# Designing a minibinder against a TetR-like protein

The target is a TetR-like C-terminal domain-containing protein from Faecalibacillus.

Target sequence: MFLSIVGESGYEIIKCMAYAFYDYATENKGIFEAMLWYNKYMIEEGNQVTHNTFDILFKILRKQNLSDETINHFIRTLRGFLEGYVLLVNRQAFGHPLSIQKSFDFSLNILINGVKNMEGK

Starting binder sequence: SSEEMLEQLKELAEETLEEMAEKAGEELAEKFEYLKGAAEDVETIEDLKELLDEAQVVAEEYAEQYGPDESYVSLPIVYAMVKRQGRQ

Predicted starting complex, target first:
């Protein structure tokens, strides 16, 4: 019981970050777009881009009985989902009459449950 | 638990401030290091929120010098996480 409570707080903070990212990026579209252009520019010039927003989560995920390799794949997955999803939201690219927020919740839960199932493997 | 969440949010805030201090020039770096030290002494989510209010002011000076890089964007994201937790 005590150990399971600790494990759940790690995934709770990741969800909290995902929702905060969504809110920030949809409320600050110009800054978000500028950050993506800066990252693209740095990569095209052959420079390594730091991804501080997501790299902080690495230490949290190491507490979840996950290998470093699995954690790195998950962070790439989470980043791709969050940045891609918000980019499409900001461009009003979702045409299907599903709730944008409910689909975000659905997708995030798929990712969190997926990585949870990789613990101990 | 809310106690574990606060500790995790403090850790995120401290690491974000540390990274900004590492990238900033000497004057701003001293301000970020001071705020990181203050974050260690925070005992409530409301105190962390107040500290991050101050940090955001310093971060605006950072963005003027270095642009809105991911280190800058990480701070308001952590602040938004703290605000969400404070509503619980």
């Amino acid at each position: 019981m005590f150990l399971s409570i600790v494990g759940e707080s790690g995934y709770e903070i990741i969800k909290c970050m995902a929702y905060a990212f969504y809110d920030y990026a949809t409320e600050n579209k110009g800054i978000f777009e500028a950050m993506l252009w800066y990252n693209k520019y740095m990569i095209e010039e052959g420079n390594q881009v730091t991804h501080n927003t997501f790299d902080i989560l690495f230490k949290i995920l190491r507490k979840q009985n996950l290998s470093d390799e699995t954690i790195n794949h998950f962070i790439r997955t989470l980043r791709g989902f969050l940045e891609g999803y918000v980019l499409l939201v900001n461009r009003q690219a979702f045409g299907h009459p599903l709730s944008i927020q409910k689909s975000f919740d659905f997708s995030l839960n798929i990712l969190i449950n997926g990585v949870k199932n990789m613990e101990g493997k | 638990s809310s106690e574990e969440m606060l500790e995790q949010l403090k850790e995120l805030a401290e690491e974000t401030l540390e990274e900004m201090a590492e990238k900033a020039g000497e004057e701003l770096a001293e301000k970020f290091e001071y705020l990181k030290g203050a974050a260690e002494d925070v005992e409530t989510i409301e105190d962390l929120k107040e500290l991050l209010d101050e940090a955001q002011v310093v971060a605006e000076e950072y963005a003027e010098q270095y642009g809105p890089d991911e280190s800058y964007v990480s701070l308001p994201i952590v602040y938004a996480m703290v605000k969400r937790q404070g509503r619980q």

All structures and outcomes here are model predictions, and experiments might show something different.

## 1. M5L/L12M

In the binder's first helix, M5 rests against target E12 and I13, and L12 against target I13 and I56. The mutant is computed to be on a par with the starting design, which remains the parent. L5 keeps only I13 and M12 only I56, so both sites seem to tolerate another nonpolar side chain.

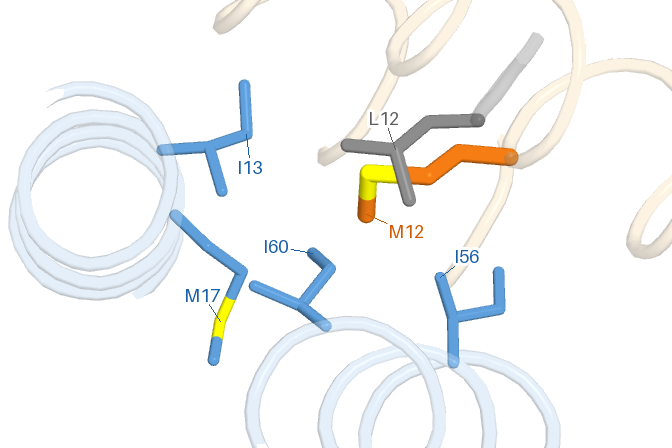
L12M beside target I13, M17, I56 and I60, with the old side chain gray, the new one orange and target residues blue. Here and below, any dashes link polar atoms that lie close in one sampled model; the description keeps to bonds found in a majority of the models.

## 2. E15L/E19W

Farther along helix 1, E15 forms a salt bridge with target K59, and E19 hydrogen-bonds to target N52. This design outperforms the parent in silico and replaces it. L15 meets target I56, while W19 spreads over H51, D55 and I56. Covering nonpolar surface probably repays the lost polar bonds, though neither mutation can be credited separately.

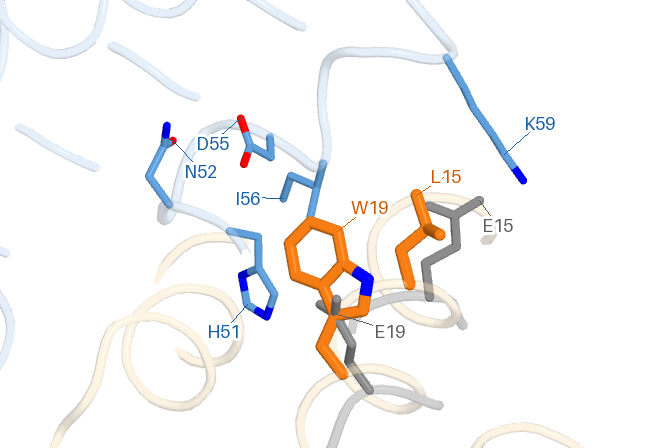
E19W and E15L with target H51, N52, D55, I56 and K59.

## 3. E11K/Y72M/I77V

Binder E11 touches target K59 and pairs with K63. In helix 4, Y72 grazes target Y24 and I31, and I77 sits against M17, A20, F21 and Y24. The combination is computed to be highly unfavorable and is dropped.

K11 turns to target F2, M72 touches I31 and makes a backbone hydrogen bond to Y24, and V77 retains only A20 and F21. Reversing a charge near lysines and shrinking a well-packed side chain are both plausible costs.

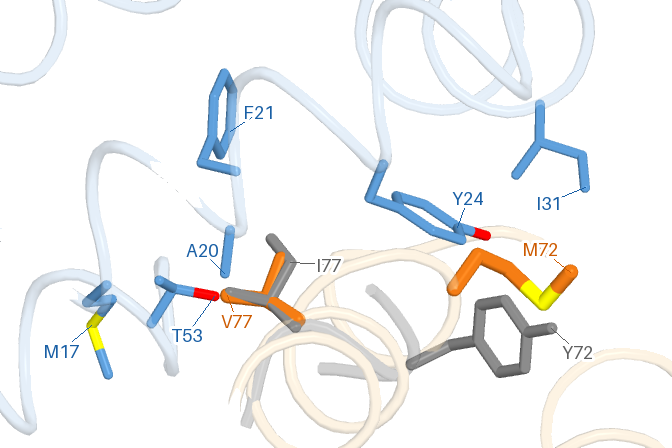
I77V and Y72M with target M17, A20, F21, Y24, I31 and T53.

## 4. L12V/I77V

Binder L12 contacts target I13, I56 and I60, while I77 contacts M17, A20, F21 and Y24. A weaker binder is expected, so the parent stays. V12 hardly reaches its partners, and V77 keeps all of its own. Valine may fill either site less snugly, or suit the helices poorly with its branch so near the backbone.

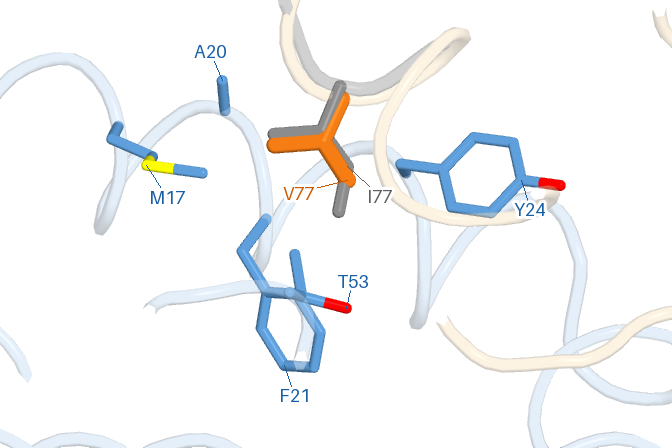
I77V with target M17, A20, F21, Y24 and T53.

## 5. G67Y/V73I/V78A

G67, in the binder loop before helix 4, brushes target Y38. Within that helix, V73 lies against target Y24 and M35, and V78 skims I56. The design underperforms badly in silico and is discarded. The model cannot place it on the target with confidence, so no contacts explain the result. The loop may need glycine's flexibility, but that is conjecture.

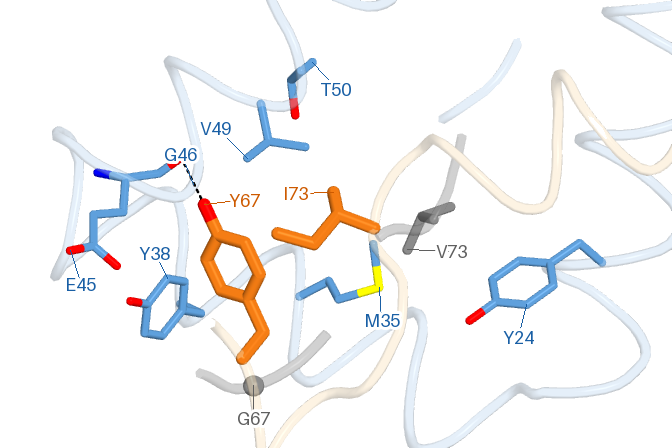
V73I and G67Y with target Y24, M35, Y38, E45, G46, V49 and T50.

## 6. P68F/E70D/A80Y

Binder loop residue P68 touches target I31, A34 and Y38. In helix 4, E70 contacts target M35 and N52 and hydrogen-bonds to N39 and T53, while A80 only just reaches A20. These mutations are computed to be favorable, giving a new parent.

F68 rests on target I31, and D70 keeps the N39 bond while touching H51 and N52. Y80 lies across target A20, D23, Y24 and E27 and hydrogen-bonds to E27 and N28. A ring that covers surface and ends in a hydroxyl is a likely contributor, although it is not tested alone.

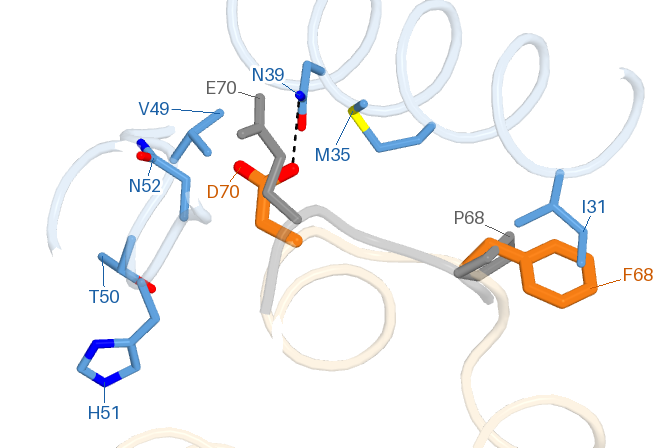
E70D and P68F with target I31, M35, N39, V49, T50, H51 and N52.

## 7. E22R/D69Y/I77V

Helix 1 residue E22 hydrogen-bonds to target H51, loop residue D69 leans on target Y38, and I77 contacts target F21, Y24 and T53. This design is expected to be a much weaker binder and is set aside.

R22 finds no lasting partner, Y69 shifts to target M35, N39 and H51, and V77 holds only F21. Every design with I77V has underperformed in silico, which casts suspicion on valine here, though other mutations always accompany it.

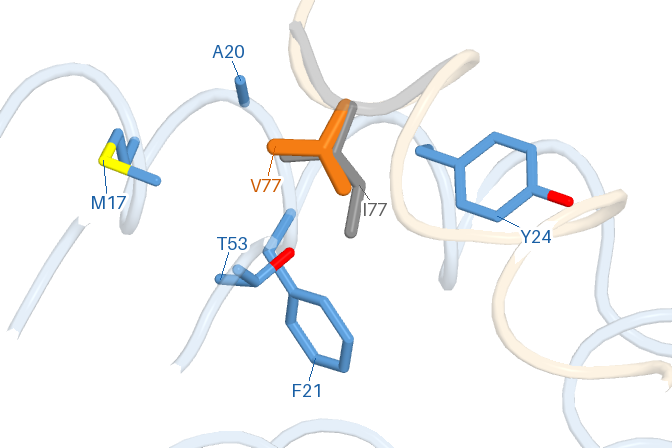
I77V with target M17, A20, F21, Y24 and T53.

## 8. M5F/R84A

Binder M5 touches target E12 and I13. Late in helix 4, R84 lies on target Y19 and forms a salt bridge with D23. The computed effect is about neutral, and the parent is retained. F5 adds target C16, while A84 loses contact. Either the salt bridge matters little or the new ring offsets its loss.

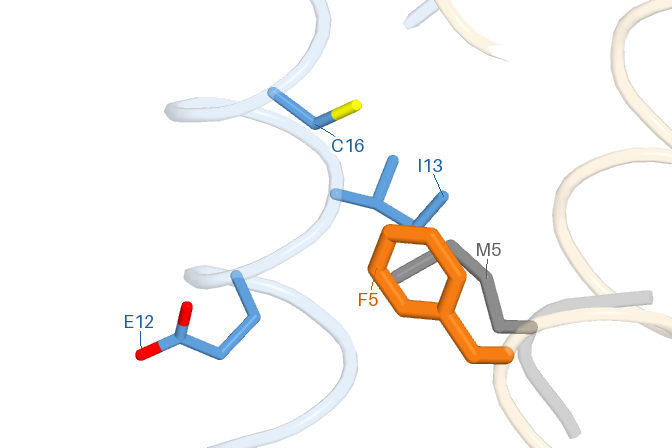
M5F with target E12, I13 and C16.

## 9. M5Y/R84K

Again the starting points are M5, on target E12 and I13, and R84, on target Y19 and D23. In silico the design underperforms by a wide margin, leaving the parent in place. Y5 touches only target I13, and K84 keeps the D23 salt bridge but leaves Y19. Since F5 with A84 is tolerated, tyrosine's hydroxyl may be unwelcome, but the contacts do not explain so large a drop.

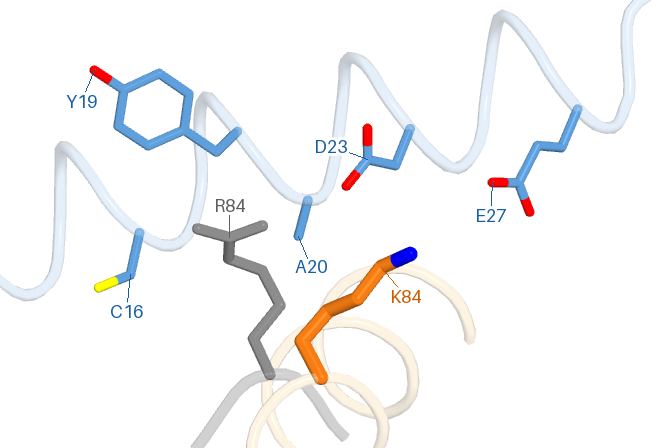
R84K with target C16, Y19, A20, D23 and E27.

## 10. P76N

P76 sits within binder helix 4, against target Y24. The mutant is expected to be a stronger binder and becomes the parent. N76 still touches Y24, and binder W19 gains contact with target N52. Proline lacks the backbone NH needed for helical hydrogen bonding, so replacing it may let this helix settle better.

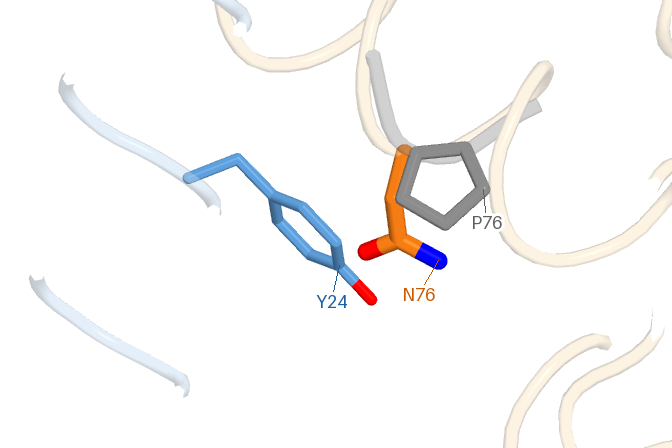
P76N beside target Y24.

## 11. E11T

In this parent, binder E11 only grazes target F2, L3 and S4. The mutation makes no appreciable computed difference and is not kept. T11 has no stable target contact, suggesting that the glutamate contributes little in this setting.

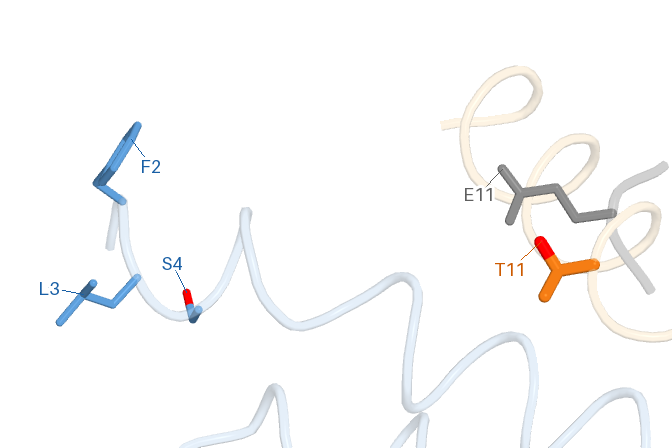
E11T with target F2, L3 and S4.

## 12. Y72M

Binder Y72 makes glancing contact with target Y24 and I31. The design matches the parent in silico and is not adopted. M72 does not engage the target, though binder N76 gains a hydrogen bond to Y24. This tolerance suggests that E11K or I77V drove the loss in design 3.

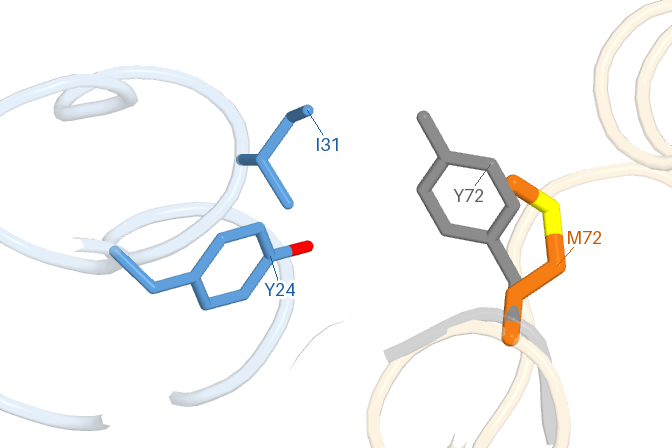
Y72M with target Y24 and I31.

## 13. W19Y

Binder W19 now lies against target N52 and I56. Predicted binding is essentially unchanged, and tryptophan stays. The tyrosine covers the same residues, so either ring appears adequate. Binder S74 loses its hydrogen bonds to target T53 without evident cost.

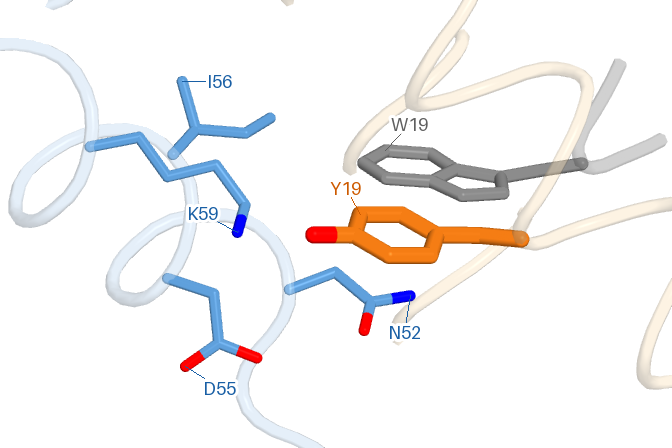
W19Y with target N52, D55, I56 and K59.

## 14. Y72F/N76A/M81F

Along helix 4, Y72 skims target Y24 and I31, N76 touches Y24, and M81 nestles among I13, C16, M17 and A20. The set is computed to be unfavorable and is rejected.

F72 contacts target I31, A76 keeps Y24, and F81 loses A20. A rigid ring may fit this site less well than flexible methionine, or asparagine may offer something at 76 that alanine lacks.

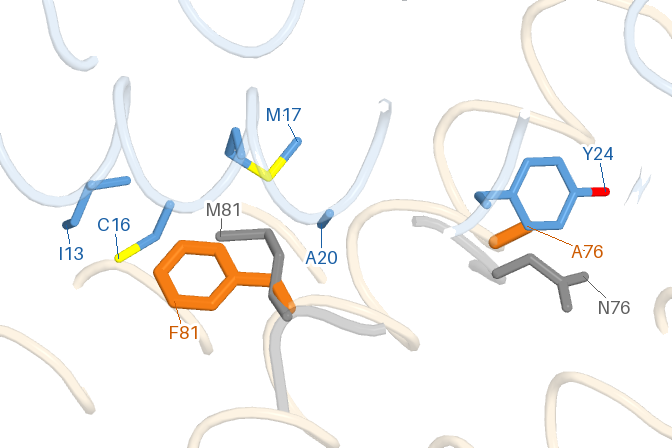
M81F and N76A with target I13, C16, M17, A20 and Y24.

## 15. E4Q

Near the binder's N terminus, E4 lightly touches target S9. The mutant performs much like the parent in silico and is not carried forward. Q4 makes no persistent contact, so the charge at this edge seems dispensable.

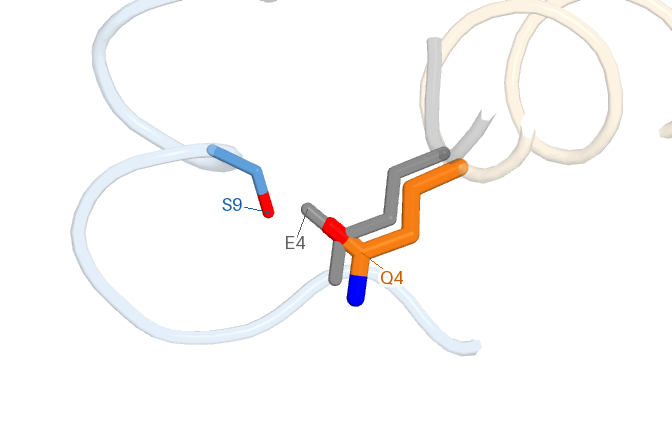
E4Q beside target S9.

## 16. Q8E/Y80R/M81I

Helix 1 residue Q8 touches target I5 and I13. Y80 spans target A20, D23, Y24 and E27, bonding to E27 and N28, and M81 contacts I13, C16, M17 and A20. Far weaker binding is expected, and the parent stands.

E8 keeps target I13 and pairs with K63. R80 keeps A20 and Y24 and pairs with E27, but loses D23 and N28, while I81 reaches only C16 and M17. The new salt bridges apparently cannot repay the lost packing, perhaps because exposed charges are already well solvated.

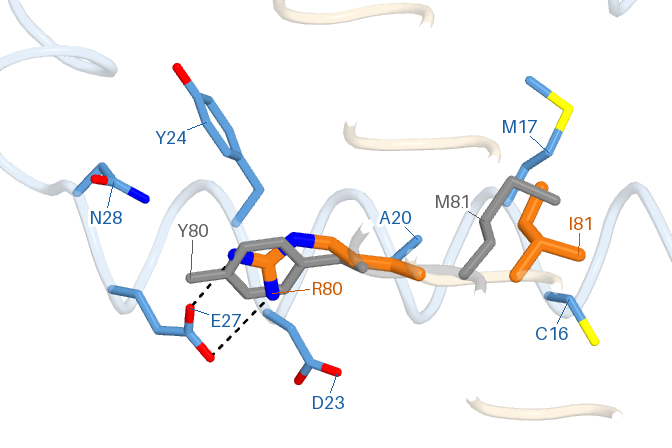
Y80R and M81I with target C16, M17, A20, D23, Y24, E27 and N28.

## 17. L12A/E54K

Binder L12 contacts target I13 and I56, while E54, in helix 3, has no regular target partner. The pair outperforms the parent in silico and is kept.

A12 touches only target I56, and K54 remains unengaged. Elsewhere, binder E4 hydrogen-bonds to target S9, and E11 pairs with K63. Alanine favors helices more than the valine of design 4 and may let helix 1 reseat, or K54 may act through charge. The contacts do not settle the cause.

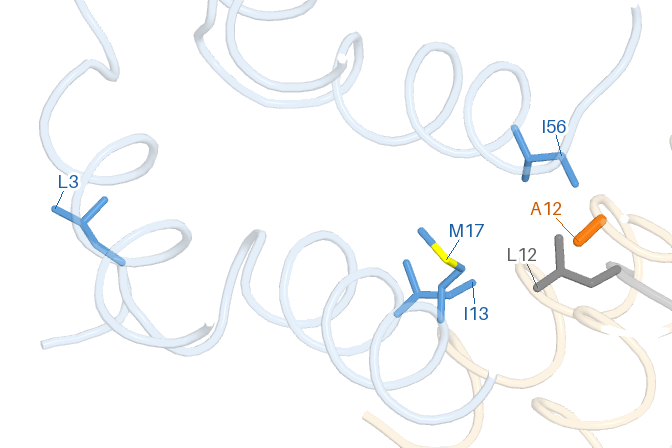
L12A with target L3, I13, M17 and I56.

## What the predictions favor

Design 17 is the best overall, carrying L12A/E15L/E19W/E54K/P68F/E70D/N76 in place of P76, together with A80Y. It has a confidently modelled interface and is expected to be a much stronger binder than the start.

Final binder sequence: SSEEMLEQLKEAAELTLEWMAEKAGEELAEKFEYLKGAAEDVETIEDLKELLDKAQVVAEEYAEQYGFDDSYVSLNIVYYMVKRQGRQ

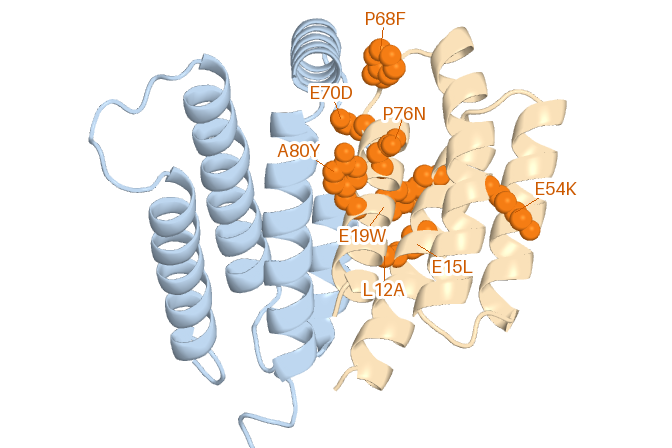
The final complex, with the target pale blue, the binder pale orange and side chains that differ from the start as orange spheres.

The predictions favor broad nonpolar packing with hydrogen bonds at its edges. On binder helix 4, that means V73 against target Y24 and M35, I77 against M17, F21 and Y24, and flexible M81 against I13, C16, M17 and A20. Y80 extends this surface to target E27 and N28, and asparagine is preferred to proline at 76. Before the helix, F68 covers target I31 and A34, and at its start D70 bonds to N39.

On helix 1, the predictions favor an aromatic ring at 19 over target N52 and I56, leucine at 15, and a nonpolar side chain at 5 against I13. Position 12 need not be large, and positions 4, 11 and 72 tolerate some change.

The mutations to avoid are suspects from combined designs: valine at 12 or 77, phenylalanine or isoleucine at 81, arginine at 80, and the sets G67Y/V73I/V78A and M5Y/R84K. Above all, the predictions discourage trading close packing for salt bridges.